Changing a nanobody against a four helix bundle protein

The target was a four helix bundle protein from Candidatus Levybacteria.

Target sequence: MSIEVSHYIERRIINLLLFAMELKKEVPLTNVNFVLINQITRTIKSLEQIYKKAREKREGEEGTMEDVRKEAQDTRYWVRILKETNNSRFYKLIDELEDESEELIRIFSRIISMN

Starting nanobody, numbered sequentially rather than by an antibody scheme: QVQLVESGGGLVQPGGSLRLSCAASGSISRRNIIGWYRQAPGKQRELVAHITSVGFASYADSVKGRFTISRDNAKNTVYLQMNSLKPEDTAVYYCNEIGLVFDDDNRPVVRPANSWGQGTQVTVSS

Folding the sequences together gives this model.
């Protein structure tokens, strides 16, 4: 994987994290939202860390890009729960977060299929 | 499918300043990374700066400390503030979206969108 591609993907993961932190300011300050957004933030931080390790590994090393995809899938899962527990007036913002997590999952899936 | 229009170029003396604008004709996706490129006569188009939807900026080494990229999402506009301009900054400047695509071998490639605007000419001359 080229340095340009690796840098681009890392920028998108960091942007996803900052978007989740921005969303925290935009949704109602309920205990449920606090828990869900903290969980979302936690999975994105884990995603970024696992991605850094995976991008440095050679082909054939055990399951690191699959672990990256799993973290992105976990992020999407919690974002979907956040949507189900909030008023539809917030759906545009939450949908943008979900759409980005879905795009990352698609990218990682295609990278996995290269190997 | 956002159309981007460049403006703000001109003729300026060395050491001068210009601010370029990249205006979108439609809404800019929060996922999009917008880059400023330049193409000097006889040279390939090169990326000089890019910015994410939340404001993370990155710069080519040749412009670090002199150029600042910024984004106003409410106005759907990306700016390039160019200070301490040098004759080697003379070029047509373009803005474009930067994306990840997969080629025929399913390999990821980072590239600007295929469609380019007319650009805006910056000329640094004494």
């Amino acid at each position: 994987m080229s340095i340009e591609v690796s840098h681009y993907i890392e920028r998108r993961i960091i942007n996803l994290l900052l978007f989740a932190m921005e969303l925290k300011k935009e949704v109602p300050l309920t205990n449920v939202n606090f828990v869900l957004i903290n969980q979302i933030t936690r999975t994105i931080k884990s995603l970024e860390q696992i991605y850094k390790k995976a991008r440095e590994k050679r082909e054939g090393e055990e399951g690191t890009m699959e672990d990256v995809r799993k973290e992105a899938q976990d992020t999407r899962y919690w974002v979907r729960i956040l949507k189900e527990t909030n008023n539809s007036r917030f759906y545009k913002l939450i949908d943008e977060l979900e759409d980005e997590s879905e795009e990352l999952i698609r990218i990682f899936s295609r990278i996995i299929s290269m190997n | 499918q956002v159309q981007l229009v460049e403006s703000g170029g001109g003729l300026v003396q060395p050491g001068g300043s210009l601010r370029l604008s990249c205006a979108a004709s439609g809404s800019i996706s929060r996922r999009n990374i917008i880059g400023w490129y330049r193409q000097a006569p006889g040279k390939q188009r090169e990326l000089v700066a890019h910015i994410t939807s939340v404001g993370f900026a990155s710069y080519a080494d040749s412009v670090k400390g002199r150029f600042t990229i910024s984004r106003d999402n409410a106005k759907n506009t990306v700016y390039l503030q160019m200070n301490s301009l040098k004759p080697e900054d003379t070029a047509v400047y373009y803005c474009n979206e930067i994306g990840l695509v997969f080629d025929d071998d399913n390999r990821p490639v980072v590239r600007p969108a295929n469609s380019w605007g007319q650009g805006t000419q910056v000329t640094v001359s004494s």

All structures and shifts in binding described here were predicted, not measured.

With P108F in round 1, predicted binding came out far weaker than for the starting design, which remained the parent. The binder's Pro108, in CDR3, had rested against target Val5 and Met114, and the variant could not be placed reliably. A bulky, aromatic phenylalanine may have crowded this spot or freed a backbone that proline restrained.

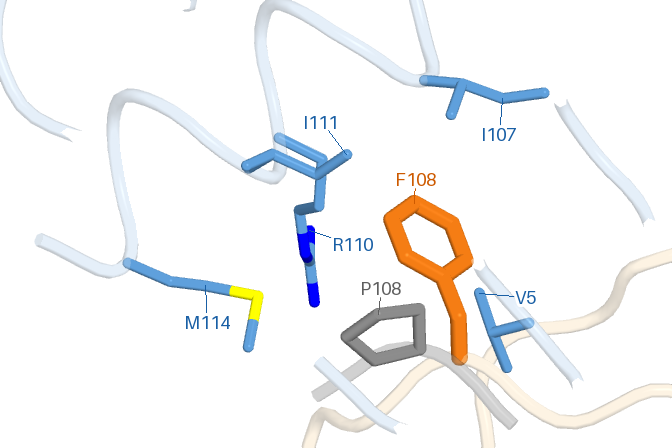
P108F near target Val5 and Met114, with the old side chain gray, the new one orange and target residues blue. The close-ups each come from a single predicted structure, whose polar contacts are dashed; the text follows the consensus of the predictions, so the two can differ.

Round 2, V54F, improved predicted affinity and gave a new parent. In the binder's CDR2, Val54 had reached only target Leu18, whereas Phe54 also covered Asn15, Phe19 and Glu22. Burying more surface under the ring probably outweighed the loss of a salt bridge between binder Arg30 and target Glu22.

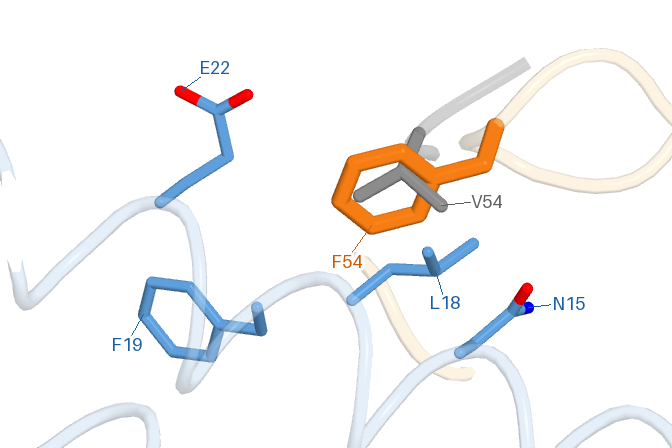
V54F with target Asn15, Leu18, Phe19 and Glu22.

When G99R and V109A were applied in round 3, binding was expected to strengthen, and both were kept. Before and after, these CDR3 positions only grazed target Tyr8 and Val5, respectively. Elsewhere, the backbone of binder Phe54 gained a hydrogen bond to target Asn15, so any benefit may have been indirect.

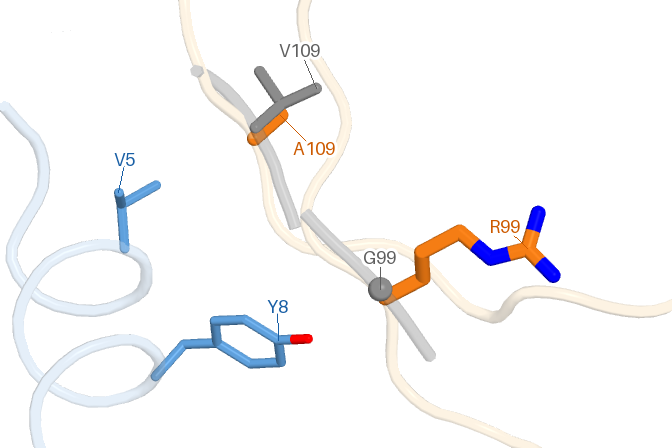
G99R and V109A with target Val5 and Tyr8.

Changed by F56P and L100W in round 4, the nanobody was predicted to bind far less strongly, so both were dropped. Binder Pro56 kept target Arg11 and Ile14 and added Leu18, while Trp100 met the same Val5, Tyr8, Ile9 and Ile107 as leucine had. These contacts did not explain the loss, though proline could have strained CDR2 or tryptophan fitted poorly.

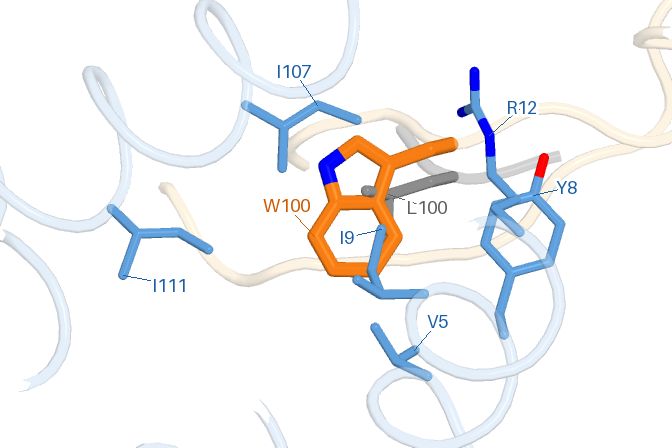
L100W with target Val5, Tyr8, Ile9 and Ile107.

With G55A, N106D and V110I in round 5, modelled binding fell far below the parent's, and none was kept. Binder Ala55 lost glycine's light touch on target Asn15 and Leu18, and Ile110 lost target Glu4. Binder Asn106 had hydrogen-bonded to target Ser113 and to Arg110, including its backbone. Aspartate, which cannot donate hydrogen bonds as an amide does, made only a salt bridge with Arg110.

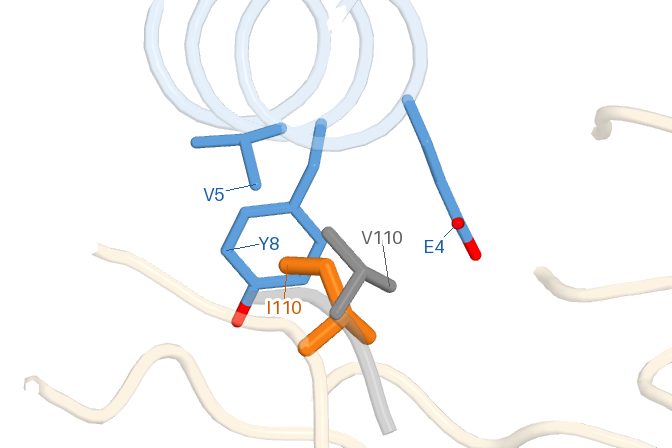
V110I with target Glu4, Val5 and Tyr8.

Round 6 paired R31I with F54L and sharply weakened predicted affinity, leaving the parent in place. In CDR1, binder Arg31 had lain against target Glu103 and the like-charged Arg12, while isoleucine found no stable partner. Binder Leu54 lost target Phe19, Glu22 and the backbone bond to Asn15. That fitted a preference for the ring, although either change could have contributed.

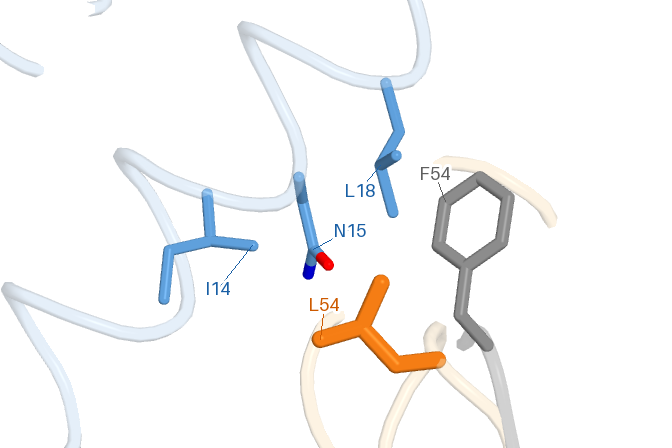
F54L with target Ile14, Asn15 and Leu18, the old binder laid onto the new pose.

When round 7 applied R30K and I98V, computed binding strengthened, and this became the parent. Binder Lys30 gave up arginine's packing on target Phe19 and its salt bridge with Glu96. Binder Val98 only brushed target Tyr8, which isoleucine had pressed against. The thinner contacts did not account for the gain.

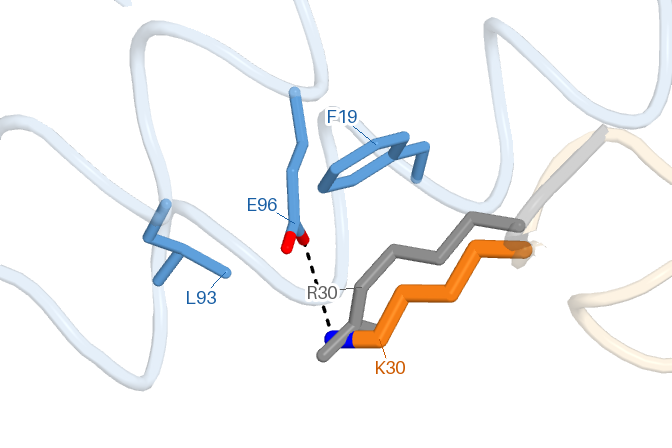
R30K with target Phe19, Leu93 and Glu96.

Carrying F54A and F102M in round 8, the nanobody was expected to bind much less strongly, and both were discarded. Binder Phe54 had covered the patch around target Leu18 and Phe19, and Phe102 had leaned on target Arg110. No trustworthy complex emerged, perhaps because both CDR2 and CDR3 had lost a broad, rigid ring.

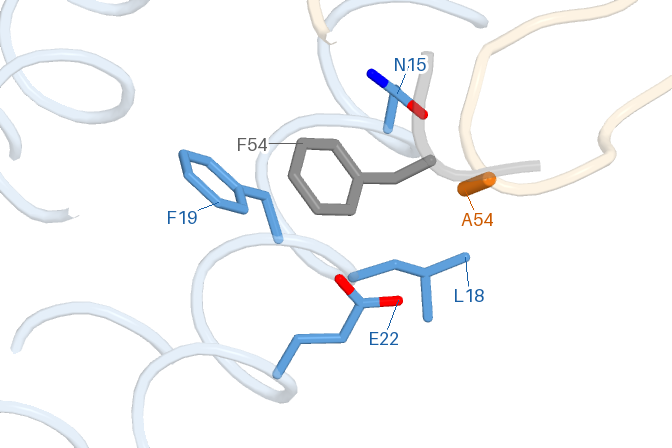
F54A with target Asn15, Leu18, Phe19 and Glu22.

With G55W and A109M in round 9, predicted binding came out weaker, and the parent stayed. Neither larger side chain gained a real grip: binder Trp55 merely skimmed target Asn15, and Met109, like alanine, skimmed Val5. Since alanine at 55 had also accompanied a loss, glycine's backbone freedom may have suited CDR2.

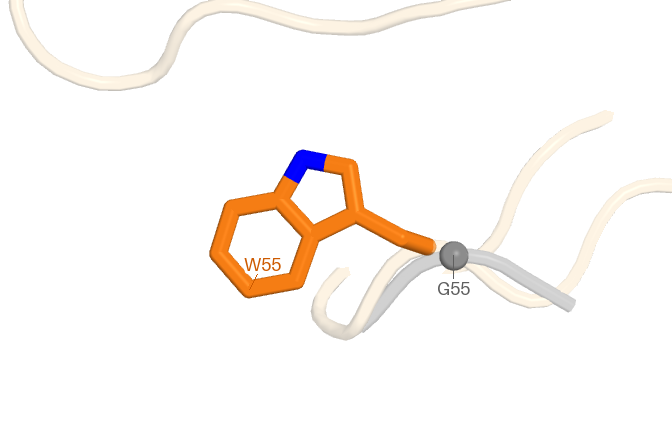
G55W, with no target residue near enough to be drawn.

Round 10, combining S53G, N106G and V110I, lowered predicted affinity and was not carried forward. The glycines removed hydrogen bonds from binder Ser53 to target Asn15 and from binder Asn106 to target Arg110 and Ser113. Binder Ile110 retained valine's contacts with target Glu4, Val5 and Tyr8, making the lost polar groups the likelier cause.

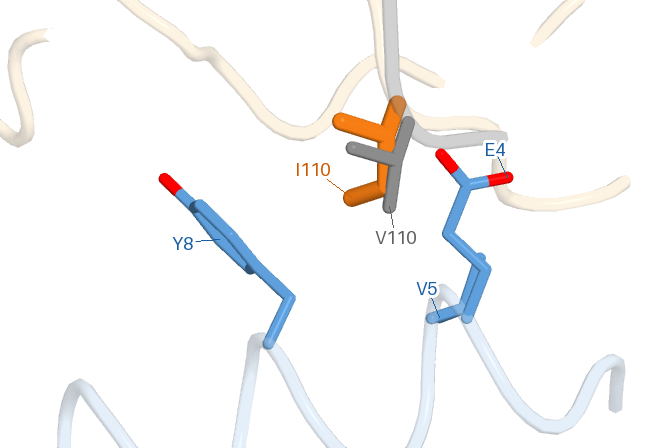
V110I beside target Glu4, Val5 and Tyr8.

When S58D, R99Y and N106W were applied in round 11, modelled binding weakened greatly, and all were dropped. Binder Asp58 turned serine's hydrogen bond to target Arg11 into a salt bridge, and Tyr99 stayed at the fringe of target Tyr8. Binder Trp106 only grazed target Arg110 and Met114, so its bulk apparently did not replace asparagine's hydrogen bonds.

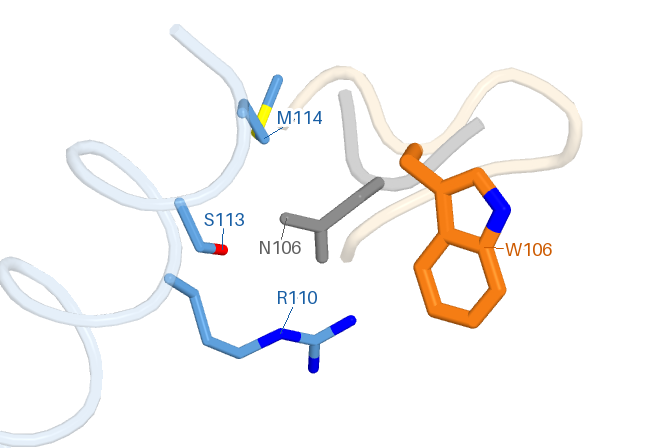
N106W with target Arg110, Ser113 and Met114.

Changed by N106G alone in round 12, the nanobody was predicted to bind less strongly, so asparagine stayed. Glycine lost the hydrogen bonds to target Arg110 and Ser113 and kept just a faint contact with Met114. This isolated the position and suggested that the amide mattered, as the aspartate and tryptophan variants had hinted.

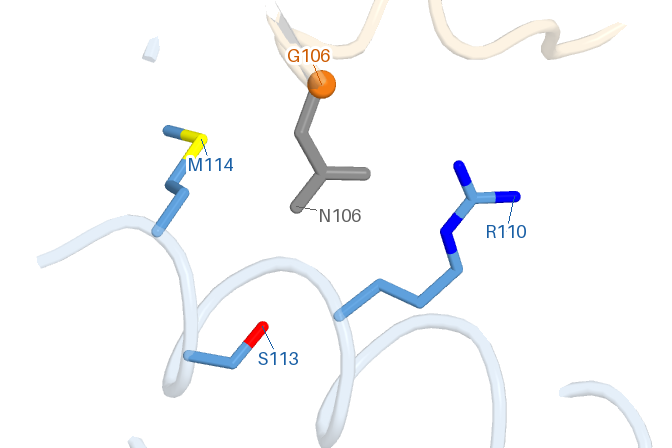
N106G with target Arg110, Ser113 and Met114.

With T52L and A109P in round 13, computed binding came out far weaker, and the parent was retained. Binder Thr52 had nestled against target Arg11 and Asn15, hydrogen-bonding to the latter, while Ala109 had scarcely met Val5. The variant had no dependable binding position. Leucine lacks threonine's hydroxyl, but proline might also have distorted CDR3.

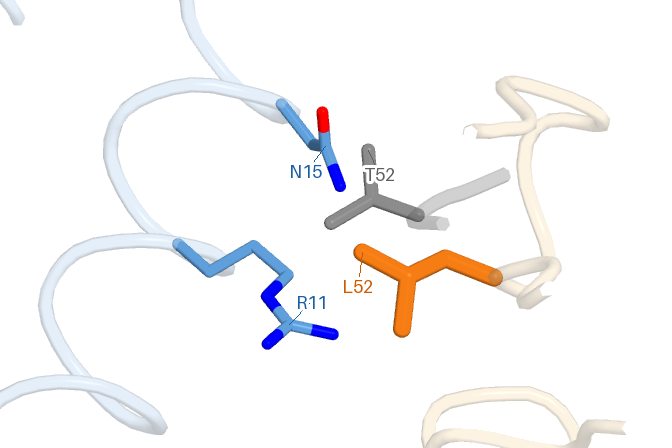
T52L with target Arg11 and Asn15.

Round 14 brought I33V, F56L and V110I, which raised predicted affinity and formed the new parent. Binder Val33 added target Arg12 to its Tyr8 contact. Binder Leu56 spread from target Arg11 and Ile14 onto Asn15 and Leu18, perhaps following the helix better than a flat ring. Binder Ile110 lost target Val5, while the backbones of binder Lys30 and Val98 gained hydrogen bonds to target Glu96 and Tyr8, respectively. No single change could be credited.

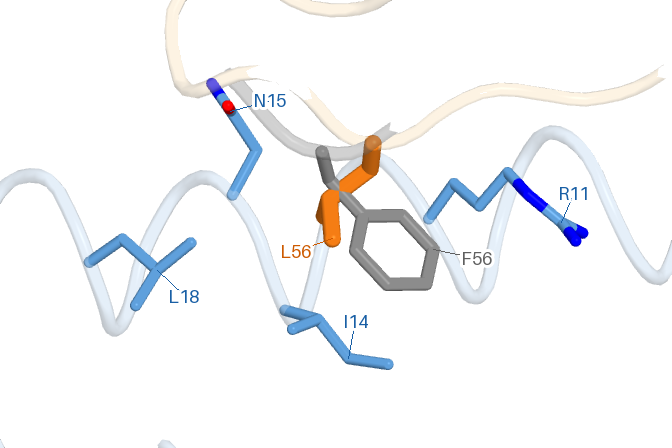
F56L with target Arg11, Ile14, Asn15 and Leu18.

When round 15 applied L56F, S58D and L100K, expected binding fell steeply, and all were rejected. No credible complex was obtained. Binder Leu56 and Ser58 had both lain against target Arg11, and Leu100 had sat among target Tyr8, Ile9 and Ile107. Burying lysine's charge in that greasy site was a plausible cause, though untested alone.

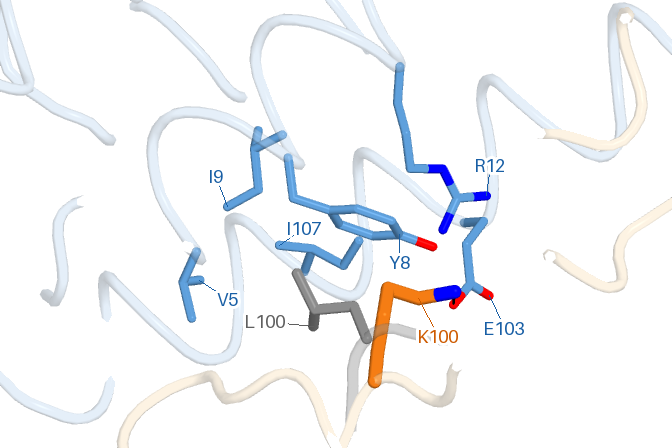
L100K with target Val5, Tyr8, Ile9 and Ile107.

Given S29N, T52I and P108G in round 16, the nanobody was predicted to bind far less strongly, and the parent stood. Binder Asn29 lost serine's hydrogen bond to target Glu96, and Ile52 lost threonine's to Asn15. Binder Gly108 only brushed target Val5, where proline had packed against Met1, Val5 and Met114. Any of these could have contributed.

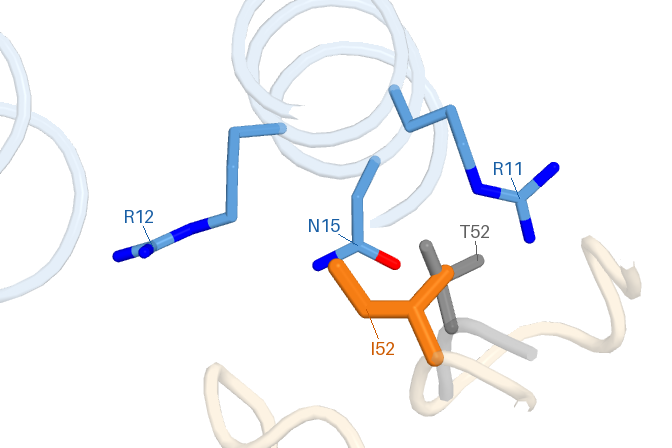
T52I with target Arg11, Arg12 and Asn15.

The best design was the round 14 parent, carrying R30K, I33V, V54F, F56L, I98V, G99R, V109A and V110I. It had a confidently modelled interface and was predicted to bind far better than the start.

Final sequence: QVQLVESGGGLVQPGGSLRLSCAASGSISKRNVIGWYRQAPGKQRELVAHITSFGLASYADSVKGRFTISRDNAKNTVYLQMNSLKPEDTAVYYCNEVRLVFDDDNRPAIRPANSWGQGTQVTVSS

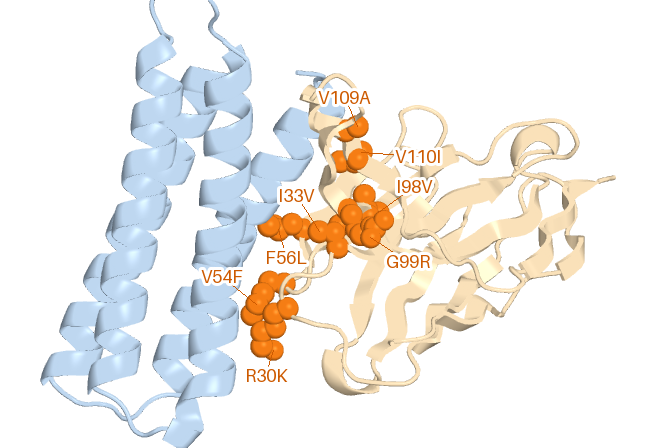
The final complex, with the target pale blue, the binder pale orange and side chains that differ from the start as orange spheres.

The predictions favored a binder that combined fitted nonpolar side chains with small hydrogen-bonding ones. In CDR2, that meant an aromatic Phe54 over target Leu18 and Phe19, Leu56 along target Arg11 to Leu18, and the hydroxyls of Thr52 and Ser53 beside target Asn15. In CDR3, it meant a medium-sized aliphatic Leu100 among target Tyr8, Ile9 and Ile107, Phe102 against target Ile107, Arg110 and Ile111, a compact Pro108 by target Val5 and Met114, and the neutral amide of Asn106 at target Arg110. In CDR1, Ser29, Lys30 and Arg31 met the acidic patch around target Glu96 and Glu100.

Single changes gave the clearest support for binder Phe54, Asn106 and Pro108. Combined changes argued more tentatively against bulk or charge at binder position 100, losing the hydroxyl at 52, replacing Gly55 and introducing prolines at 56 or 109. Aspartates placed opposite the target's arginines appeared only in designs predicted to bind far worse, even where a salt bridge formed.